# Redesigning a minibinder against a recombinase catalytic domain

The surface this binder covers is mostly helical and largely hydrophobic, with exposed aromatic side chains, an adjoining loop and some charged and polar residues. It belongs to a resolvase/invertase-type recombinase catalytic domain-containing protein.

Target sequence: MVSGEVSSGQGSGRRPLRVAIAARVSTKEKEQDPETQLRPLREHVARQENAELIGEFVDRASADDLRGRREWRRLLELAQARQVDLIVVWRLDRAFRSVLDGAQTLKQLRAWGCGLRSLQEPWIDTTTPFGEALFYITVAWAQQG

The binder has 63 residues and meets the target with two helices.

Starting binder: MSPEEKAIRDFQRKVNEKFGGYIEKLKNGEMTEEELEEFFKEANEFMEENYDFLKKNEKKLLQ

Predicted structure:
Amino acid sequence: MVSGEVSSGQGSGRRPLRVAIAARVSTKEKEQDPETQLRPLREHVARQENAELIGEFVDRASADDLRGRREWRRLLELAQARQVDLIVVWRLDRAFRSVLDGAQTLKQLRAWGCGLRSLQEPWIDTTTPFGEALFYITVAWAQQG
Amino acid sequence: MSPEEKAIRDFQRKVNEKFGGYIEKLKNGEMTEEELEEFFKEANEFMEENYDFLKKNEKKLLQ
Repeated sequence: MVSGEVSSGQGSGRRPLRVAIAARVSTKEKEQDPETQLRPLREHVARQENAELIGEFVDRASADDLRGRREWRRLLELAQARQVDLIVVWRLDRAFRSVLDGAQTLKQLRAWGCGLRSLQEPWIDTTTPFGEALFYITVAWAQQG
Repeated sequence: MSPEEKAIRDFQRKVNEKFGGYIEKLKNGEMTEEELEEFFKEANEFMEENYDFLKKNEKKLLQ
């Protein structure tokens, strides 16, 4: 049985959702272990029916250090090539430095057919108009906190 | 319509009424600095007031 949101379209031959997980740990905390983010992310994808984990993208960098975020850039390149359907992060501040950064990135992901989800802000699902609205509100809230 | 479904619908309407204009401008790159500051303040107040509702209804809000 599909976990709530995906309905009875099973007979249509629908391919698995190609899911990437992304983690970022700060360079200022030497003992941060990205597995703290990756384990729940892997479990999330494993529970998702008709989904395939296609990669894990891990950076040790601040959100503002775009040159140091090589794995994030590589993930966005894959999304641009239309090889990723959904990116899942632990928390929005693992992906975005500001609401403006979030808005720009989300516009790109939408053009490439790629959604974004956050485990710690579970009301966010950029594949729906309402979930996208909550994305902007949540990023703005997180930016100030 | 169940009371729960009505609460979700009312919440969605509230979000659209309060933030729809800001979000449209944000998506089109049309926000001024003053509008962005106003959006941050409104978003912060909204989240502080509605966080528990969001958590309680997280799955249904994705419909």

All structures here are computed, and each effect on binding is a prediction that no experiment has checked. Every step is compared with the reference, meaning the best design so far. Changes come in pairs, so an outcome belongs to the pair and any explanation is an inference. The changed residues are always the binder's.

## Step 1: Lys27Glu/Asn44Ile

Lys27, in the first helix, lies against the target's Tyr136 and forms a salt bridge with Glu132, close to the like charge of Arg110. The binder's Asn44, in the second helix, touches target Trp141.

The pair is predicted to be harmless but no help, and is not kept. Glu27 pairs with Arg110 and hydrogen bonds to the backbone of target Lys107, but now faces the like charge of Glu132, probably trading one repulsion for another. Ile44 adds contact with target Gln144.

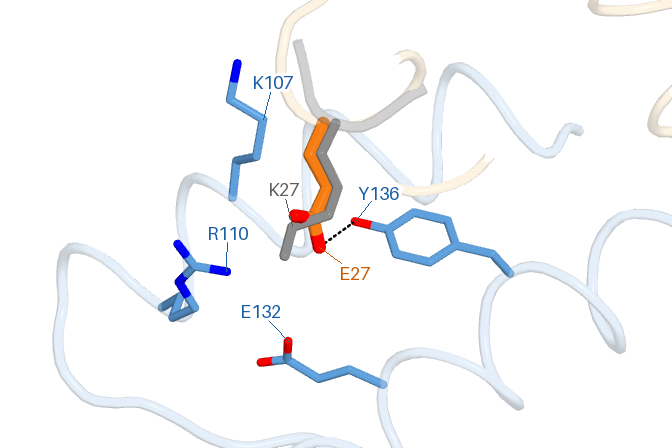
Lys27Glu, with the old side chain gray, the new one orange, and target Lys107, Arg110, Glu132 and Tyr136 blue. The close-ups each come from a single predicted structure, whose polar contacts are dashed; the text goes by what most predictions agree on, which may be fewer bonds.

## Step 2: Ala43Ser/Glu58Leu

In the second helix, Ala43 sits against target Ile137 and Glu58 against Pro122 in the target's loop.

Predicted affinity falls sharply, so the starting design stays. Ser43 still meets Ile137, while Leu58 reaches target Trp123 as well as Pro122. A hydroxyl may be costly to bury against isoleucine, although the leucine could also be responsible.

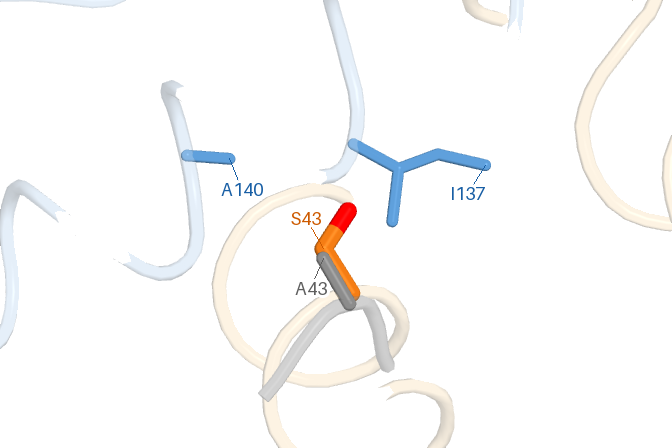
Ala43Ser beside target Ile137 and Ala140.

## Step 3: Glu48Asp/Glu58Gly

Glu48, midway along the second helix, only grazes target Trp141, and Glu58 rests on target Pro122.

This is a predicted gain, and the pair enters the reference. The shorter Asp48 hydrogen bonds to Trp141, whereas Gly58 has little contact with the loop. The binder's Met47 also shifts from target Trp123 toward Thr138. The new hydrogen bond is a plausible cause, as is removing a charge beside a nonpolar patch.

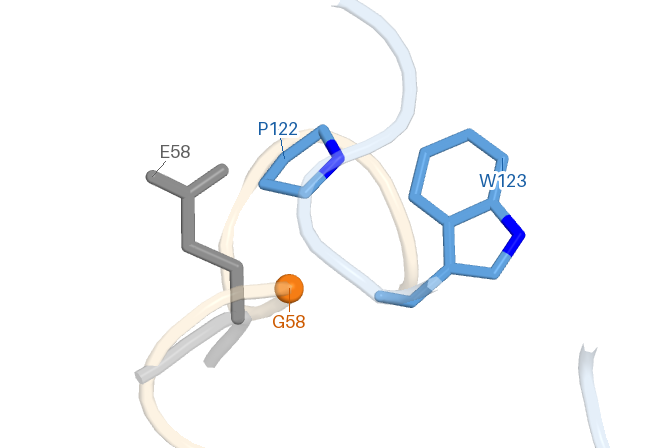
Glu58Gly with target Pro122 and Trp123.

## Step 4: Gln12Ala/Gly58Leu

Gln12, in the first helix, lies on target Phe130. Gly58 skims the target's Pro122 and Trp123.

The result is computed to be strongly unfavorable, and both changes are dropped. Ala12 still touches Phe130 and Leu58 meets Trp123. Alanine may cover too little of the phenyl ring, but Leu58 has now appeared in two large predicted losses and is equally suspect.

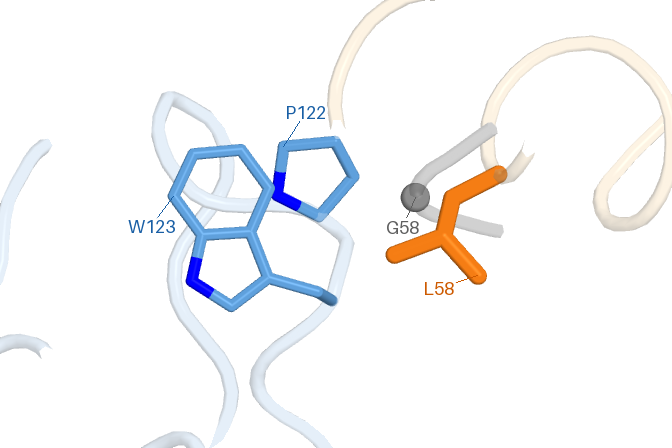
Gly58Leu next to target Pro122 and Trp123.

## Step 5: Leu26Met/Leu62Phe

Leu26, late in the first helix, contacts target Tyr136. Leu62, near the binder's C-terminus, contacts target Trp123.

Predicted affinity falls and the reference stands. Met26 keeps Tyr136, and Phe62 spreads over the target's Trp123, Asp125, Thr128, Phe130 and Gly131. Meanwhile, binder Leu54 loses target Leu134, so the ring may gain its wider footprint at the expense of neighboring packing.

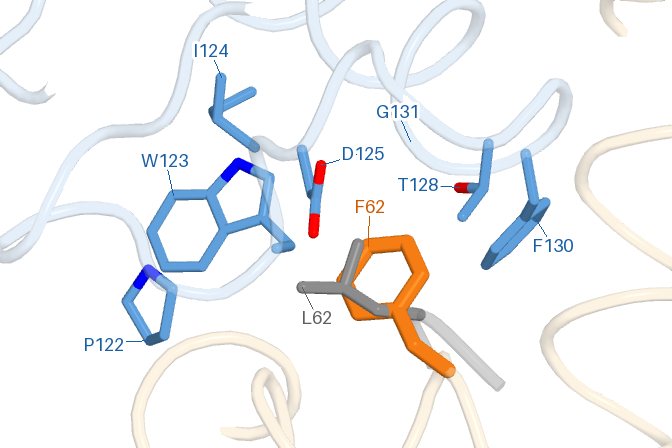
Leu62Phe among target residues including Trp123, Asp125, Thr128 and Phe130.

## Step 6: Met47His/Tyr51Leu

These positions are a turn apart on the second helix. Met47 touches the target's Ile137, Thr138 and Trp141, while Tyr51 spans target Trp123 and Trp141.

A large predicted loss rules the pair out. His47 retains only Trp141, Leu51 scarcely reaches Trp123, and binder Phe39 loses target Ile137. The flexible methionine and broad tyrosine probably fill the space around the tryptophans better than a polar histidine and a shorter leucine can.

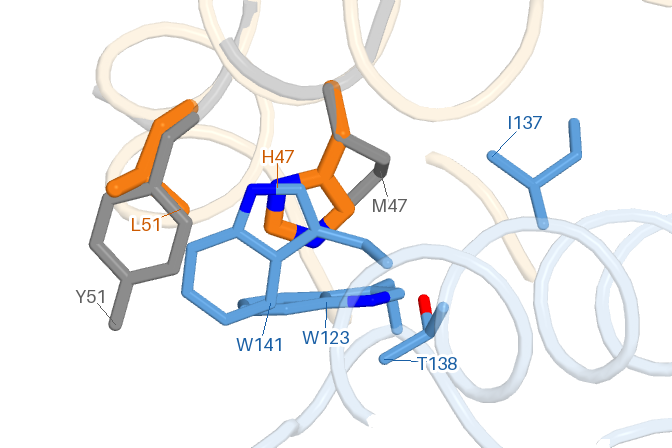
Met47His/Tyr51Leu with target Trp123, Ile137, Thr138 and Trp141.

## Step 7: Phe46Val/Leu61Lys

Also on the second helix, Phe46 brushes target Ile137 and Leu61 leans on target Phe130.

The pair is predicted to be very harmful and is discarded. Neither new residue holds a steady target contact, and the binder's Leu54 and Leu62 lose target Leu134 and Trp123, respectively. Lysine is likely a poor cover for Phe130, and shrinking Phe46 may weaken the binder's own core.

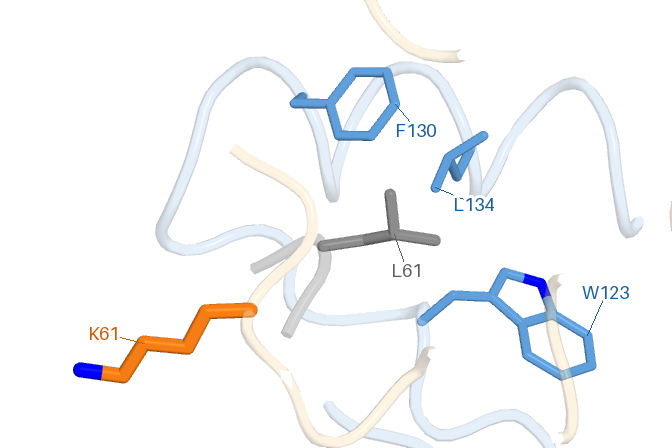
Leu61Lys with target Trp123, Phe130 and Leu134.

## Step 8: Leu36Trp/Gly58Met

Leu36, early in the second helix, touches target Leu100. Gly58 has only glancing contact with the target's loop.

The changes are computed to be unfavorable and are left behind. Trp36 covers target Val99 and Leu100, and Met58 lies on target Pro122 and Trp123. Binder Met47 loses target Thr138, but the contacts do not clearly explain the result.

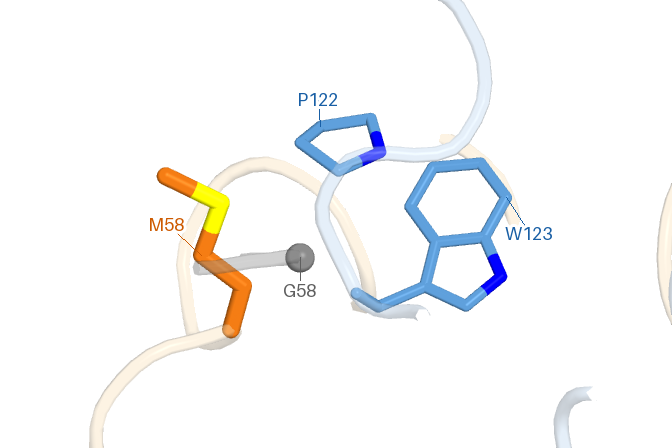
Gly58Met alongside target Pro122 and Trp123.

## Step 9: Lys27Glu/Gly58Val

Lys27 still rests on target Tyr136, attracted by Glu132 and repelled by Arg110. The binder's Gly58 hardly engages the loop.

Predicted affinity is essentially unchanged, and so is the reference. Glu27 again swaps electrostatic partners, this time also hydrogen bonding to Tyr136, while Val58 contacts target Pro122 and Trp123. Two neutral results with Glu27 suggest that this mixed-charge site accepts either sign.

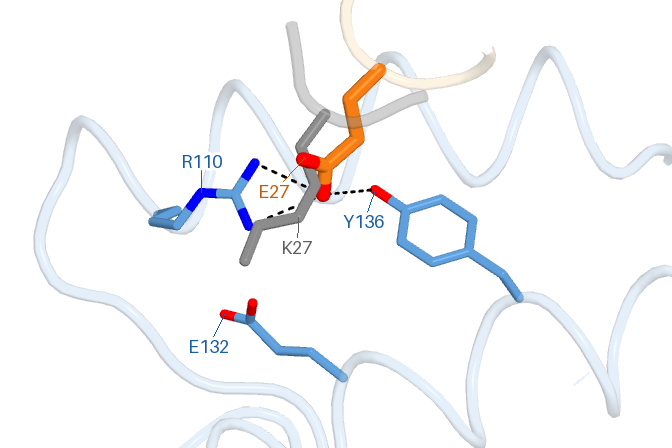
Lys27Glu with target Arg110, Glu132 and Tyr136.

## Step 10: Ile8Met/Phe40Glu

Ile8, in the first helix, has no stable contact with the target. Phe40, in the second, lies across target Val99, Ala140 and Gln143.

Predicted affinity rises, and both changes are carried forward. Met8 remains off the interface. Glu40 gives up the ring's packing and hydrogen bonds to Gln143, while the binder's Leu26, Leu36 and Phe39 all gain contact with Val99. Removing the ring may let those neighbors settle closer, though an indirect effect of Met8 cannot be excluded.

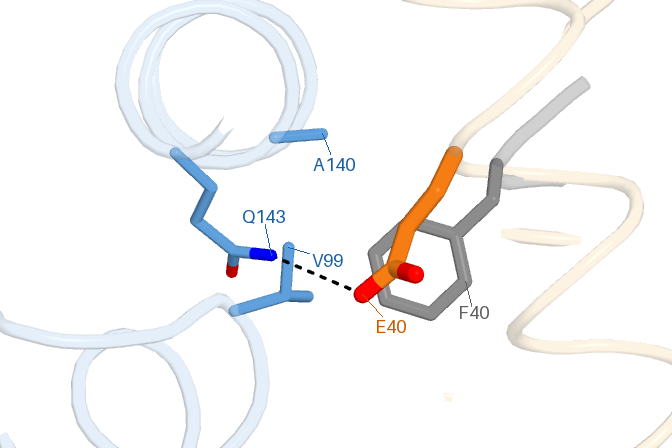
Phe40Glu near target Val99, Ala140 and Gln143.

## Step 11: Val15Trp/Lys55Leu

Val15, in the first helix, sits on target Phe130. Lys55, in the second, lies along target Trp123 and hydrogen bonds to the backbone of Gln120.

The predicted loss is large, and neither change is kept. Trp15 extends over target Phe130, Ala133 and Ile137, while binder Ile23 loses Ala133, which suggests crowding by the indole. Leu55 contacts target Pro122 and Trp123 without the hydrogen bond.

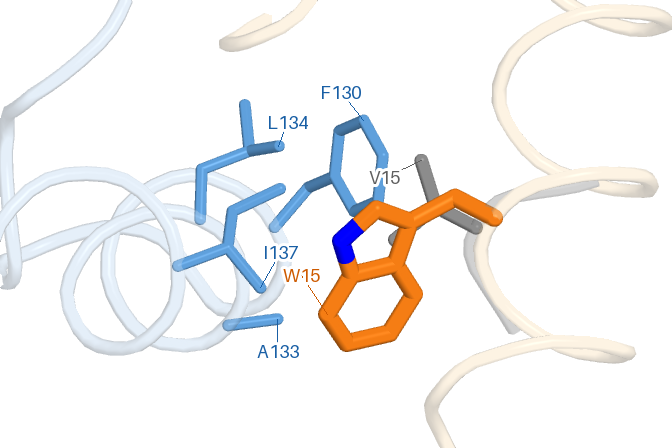
Val15Trp with target Phe130, Ala133, Leu134 and Ile137.

## Step 12: Gly58Tyr/Leu62Val

Gly58 is just within reach of target Pro122 and Trp123, and Leu62 rests against target Trp123 and Asp125.

This pair is computed to be neutral, so the reference holds. Tyr58 settles on Pro122 and Trp123, but Val62 only grazes Asp125, and the binder's Glu40 and Lys55 lose their hydrogen bonds to the target. Gains and losses may cancel.

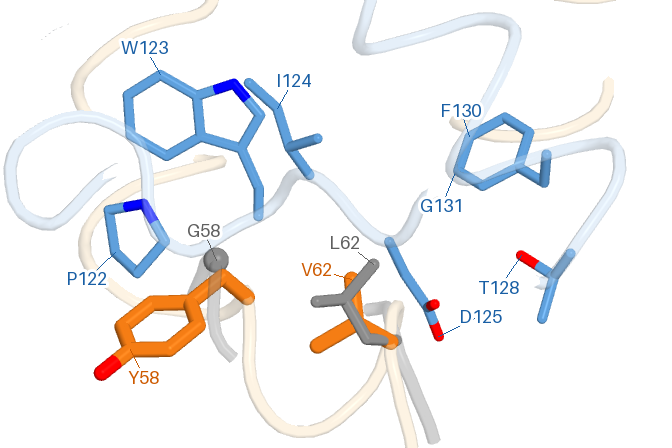
Gly58Tyr/Leu62Val with target residues including Pro122, Trp123 and Asp125.

## Step 13: Ala43Met/Lys55Gly

Ala43 has its methyl group against target Ile137. Lys55 contacts target Trp123 and the Gln120 backbone.

Predicted affinity drops steeply, and the pair is rejected. The binder can no longer be placed reliably, so there are no new contacts to interpret. Methionine may not fit where alanine did, and glycine both removes a packing side chain and tends to destabilize helices.

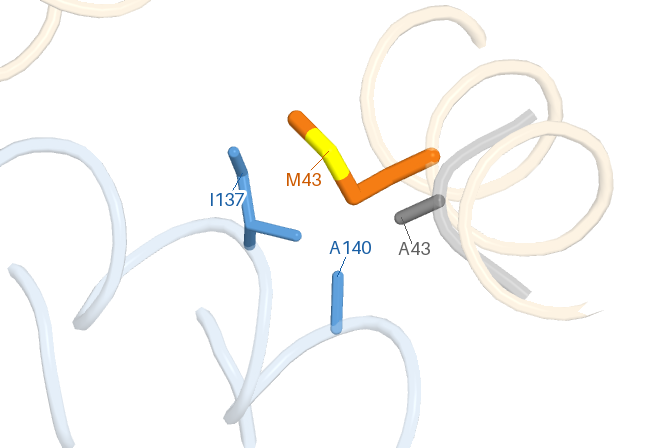
Ala43Met with target Ile137 and Ala140.

## Step 14: Gln12Ile/Lys55Met

Both old residues are polar and lie on aromatic rings: Gln12 on target Phe130, and Lys55 on target Trp123, with its hydrogen bond to the Gln120 backbone.

The pair is predicted to be helpful and joins the reference. Ile12 keeps Phe130, and Met55 keeps Trp123 while exchanging the hydrogen bond for contact with target Pro122. Nonpolar side chains probably cover these surfaces at a lower cost in shedding water, but either change could account for the gain.

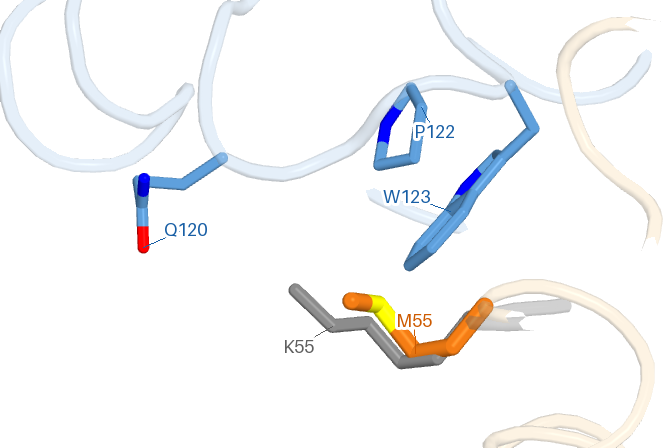
Lys55Met beside target Gln120, Pro122 and Trp123.

## Step 15: Lys27Leu/Phe46Val

Lys27 pairs with target Glu132 and lies on Tyr136. The binder's Phe46 has marginal contact with target Ile137.

The changes are computed to be highly unfavorable and are not adopted. Leu27 keeps Tyr136 but cannot form a salt bridge, and Val46 remains marginal. Binder Phe39 loses target Ala140, and binder Glu40 its hydrogen bond. The lost charge may matter, and a second large predicted loss involving Val46 hints that the phenylalanine supports the fold.

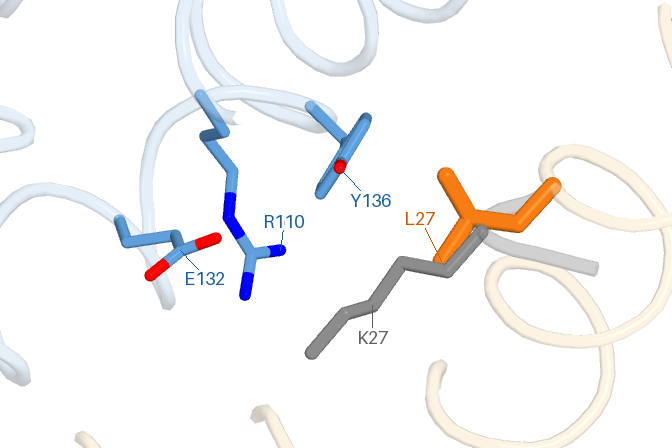
Lys27Leu with target Arg110, Glu132 and Tyr136.

## Step 16: Phe19Tyr/Leu26Phe

In the first helix, Phe19 touches target Ile137, and Leu26 touches target Val99 and Tyr136.

The outcome is a predicted loss, leaving the reference in place. Both new rings keep those partners, but the binder's Leu36 and Phe39 lose Val99. Leucine's shape may suit position 26 better than either methionine or phenylalanine, and the Tyr19 hydroxyl may be awkward in nonpolar surroundings.

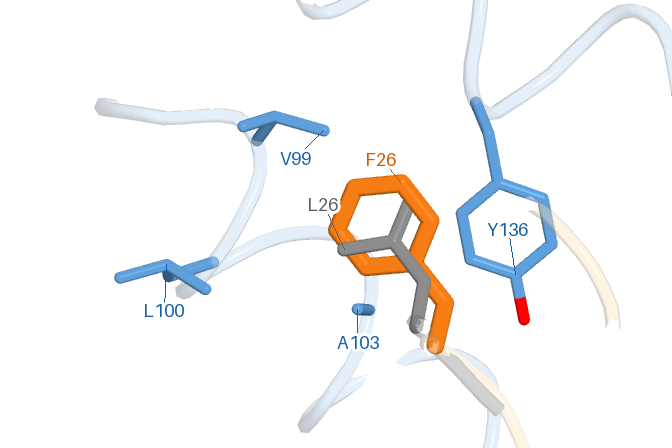
Leu26Phe with target Val99, Leu100, Ala103 and Tyr136.

## Step 17: Ile12Val/Phe19Trp

Ile12 covers target Phe130, and Phe19 sits against target Ile137.

The pair is predicted to be strongly harmful and is set aside. Val12 and Trp19 keep the same partners, and binder Phe46 gains contact with Ile137, so the contacts offer no clear explanation. Less coverage at position 12 or excess bulk at 19 are both possible.

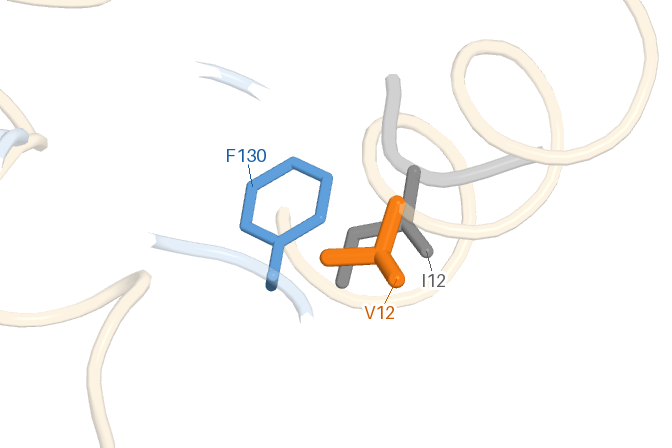
Ile12Val next to target Phe130.

## What this target wants from a binder

The best design is the reference from step 14. It carries Ile8Met/Gln12Ile/Phe40Glu/Glu48Asp/Lys55Met/Glu58Gly, has a confidently modelled interface, and shows a large predicted gain over the start.

Final binder: MSPEEKAMRDFIRKVNEKFGGYIEKLKNGEMTEEELEEFEKEANEFMDENYDFLMKNGKKLLQ

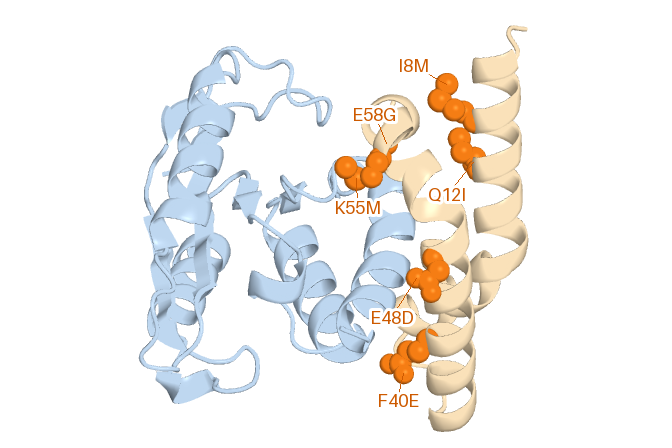
The final complex, with the target pale blue, the binder pale orange, and side chains that differ from the start as orange spheres.

The predictions favor a closely fitted hydrophobic face. The binder's Phe11, Ile12, Val15 and Leu61 surround target Phe130, and its Phe19, Phe39, Ala43 and Met47 cover target Ile137. Binder Met47 and Tyr51 span the target's Trp123 and Trp141, with binder Leu54, Met55 and Leu62 also on Trp123. Leucines at binder positions 26 and 36 cover target Val99.

Polar side chains are favored where they find a partner: binder Asp48 with target Trp141, Glu40 with target Gln143, and either charge at position 27 with target Glu132 or Arg110. Position 58 is less settled, since glycine is retained, valine and tyrosine appear in neutral pairs, and leucine and methionine only in unfavorable ones.

With the caveat that every change had a partner, the predictions argue against larger rings at binder positions 15, 19, 26, 36 and 62, replacing Ala43, shrinking Phe46 or Tyr51, and putting polar residues at 47 or 61. They favor side chains that fit beside their neighbors over those that simply touch more of the target.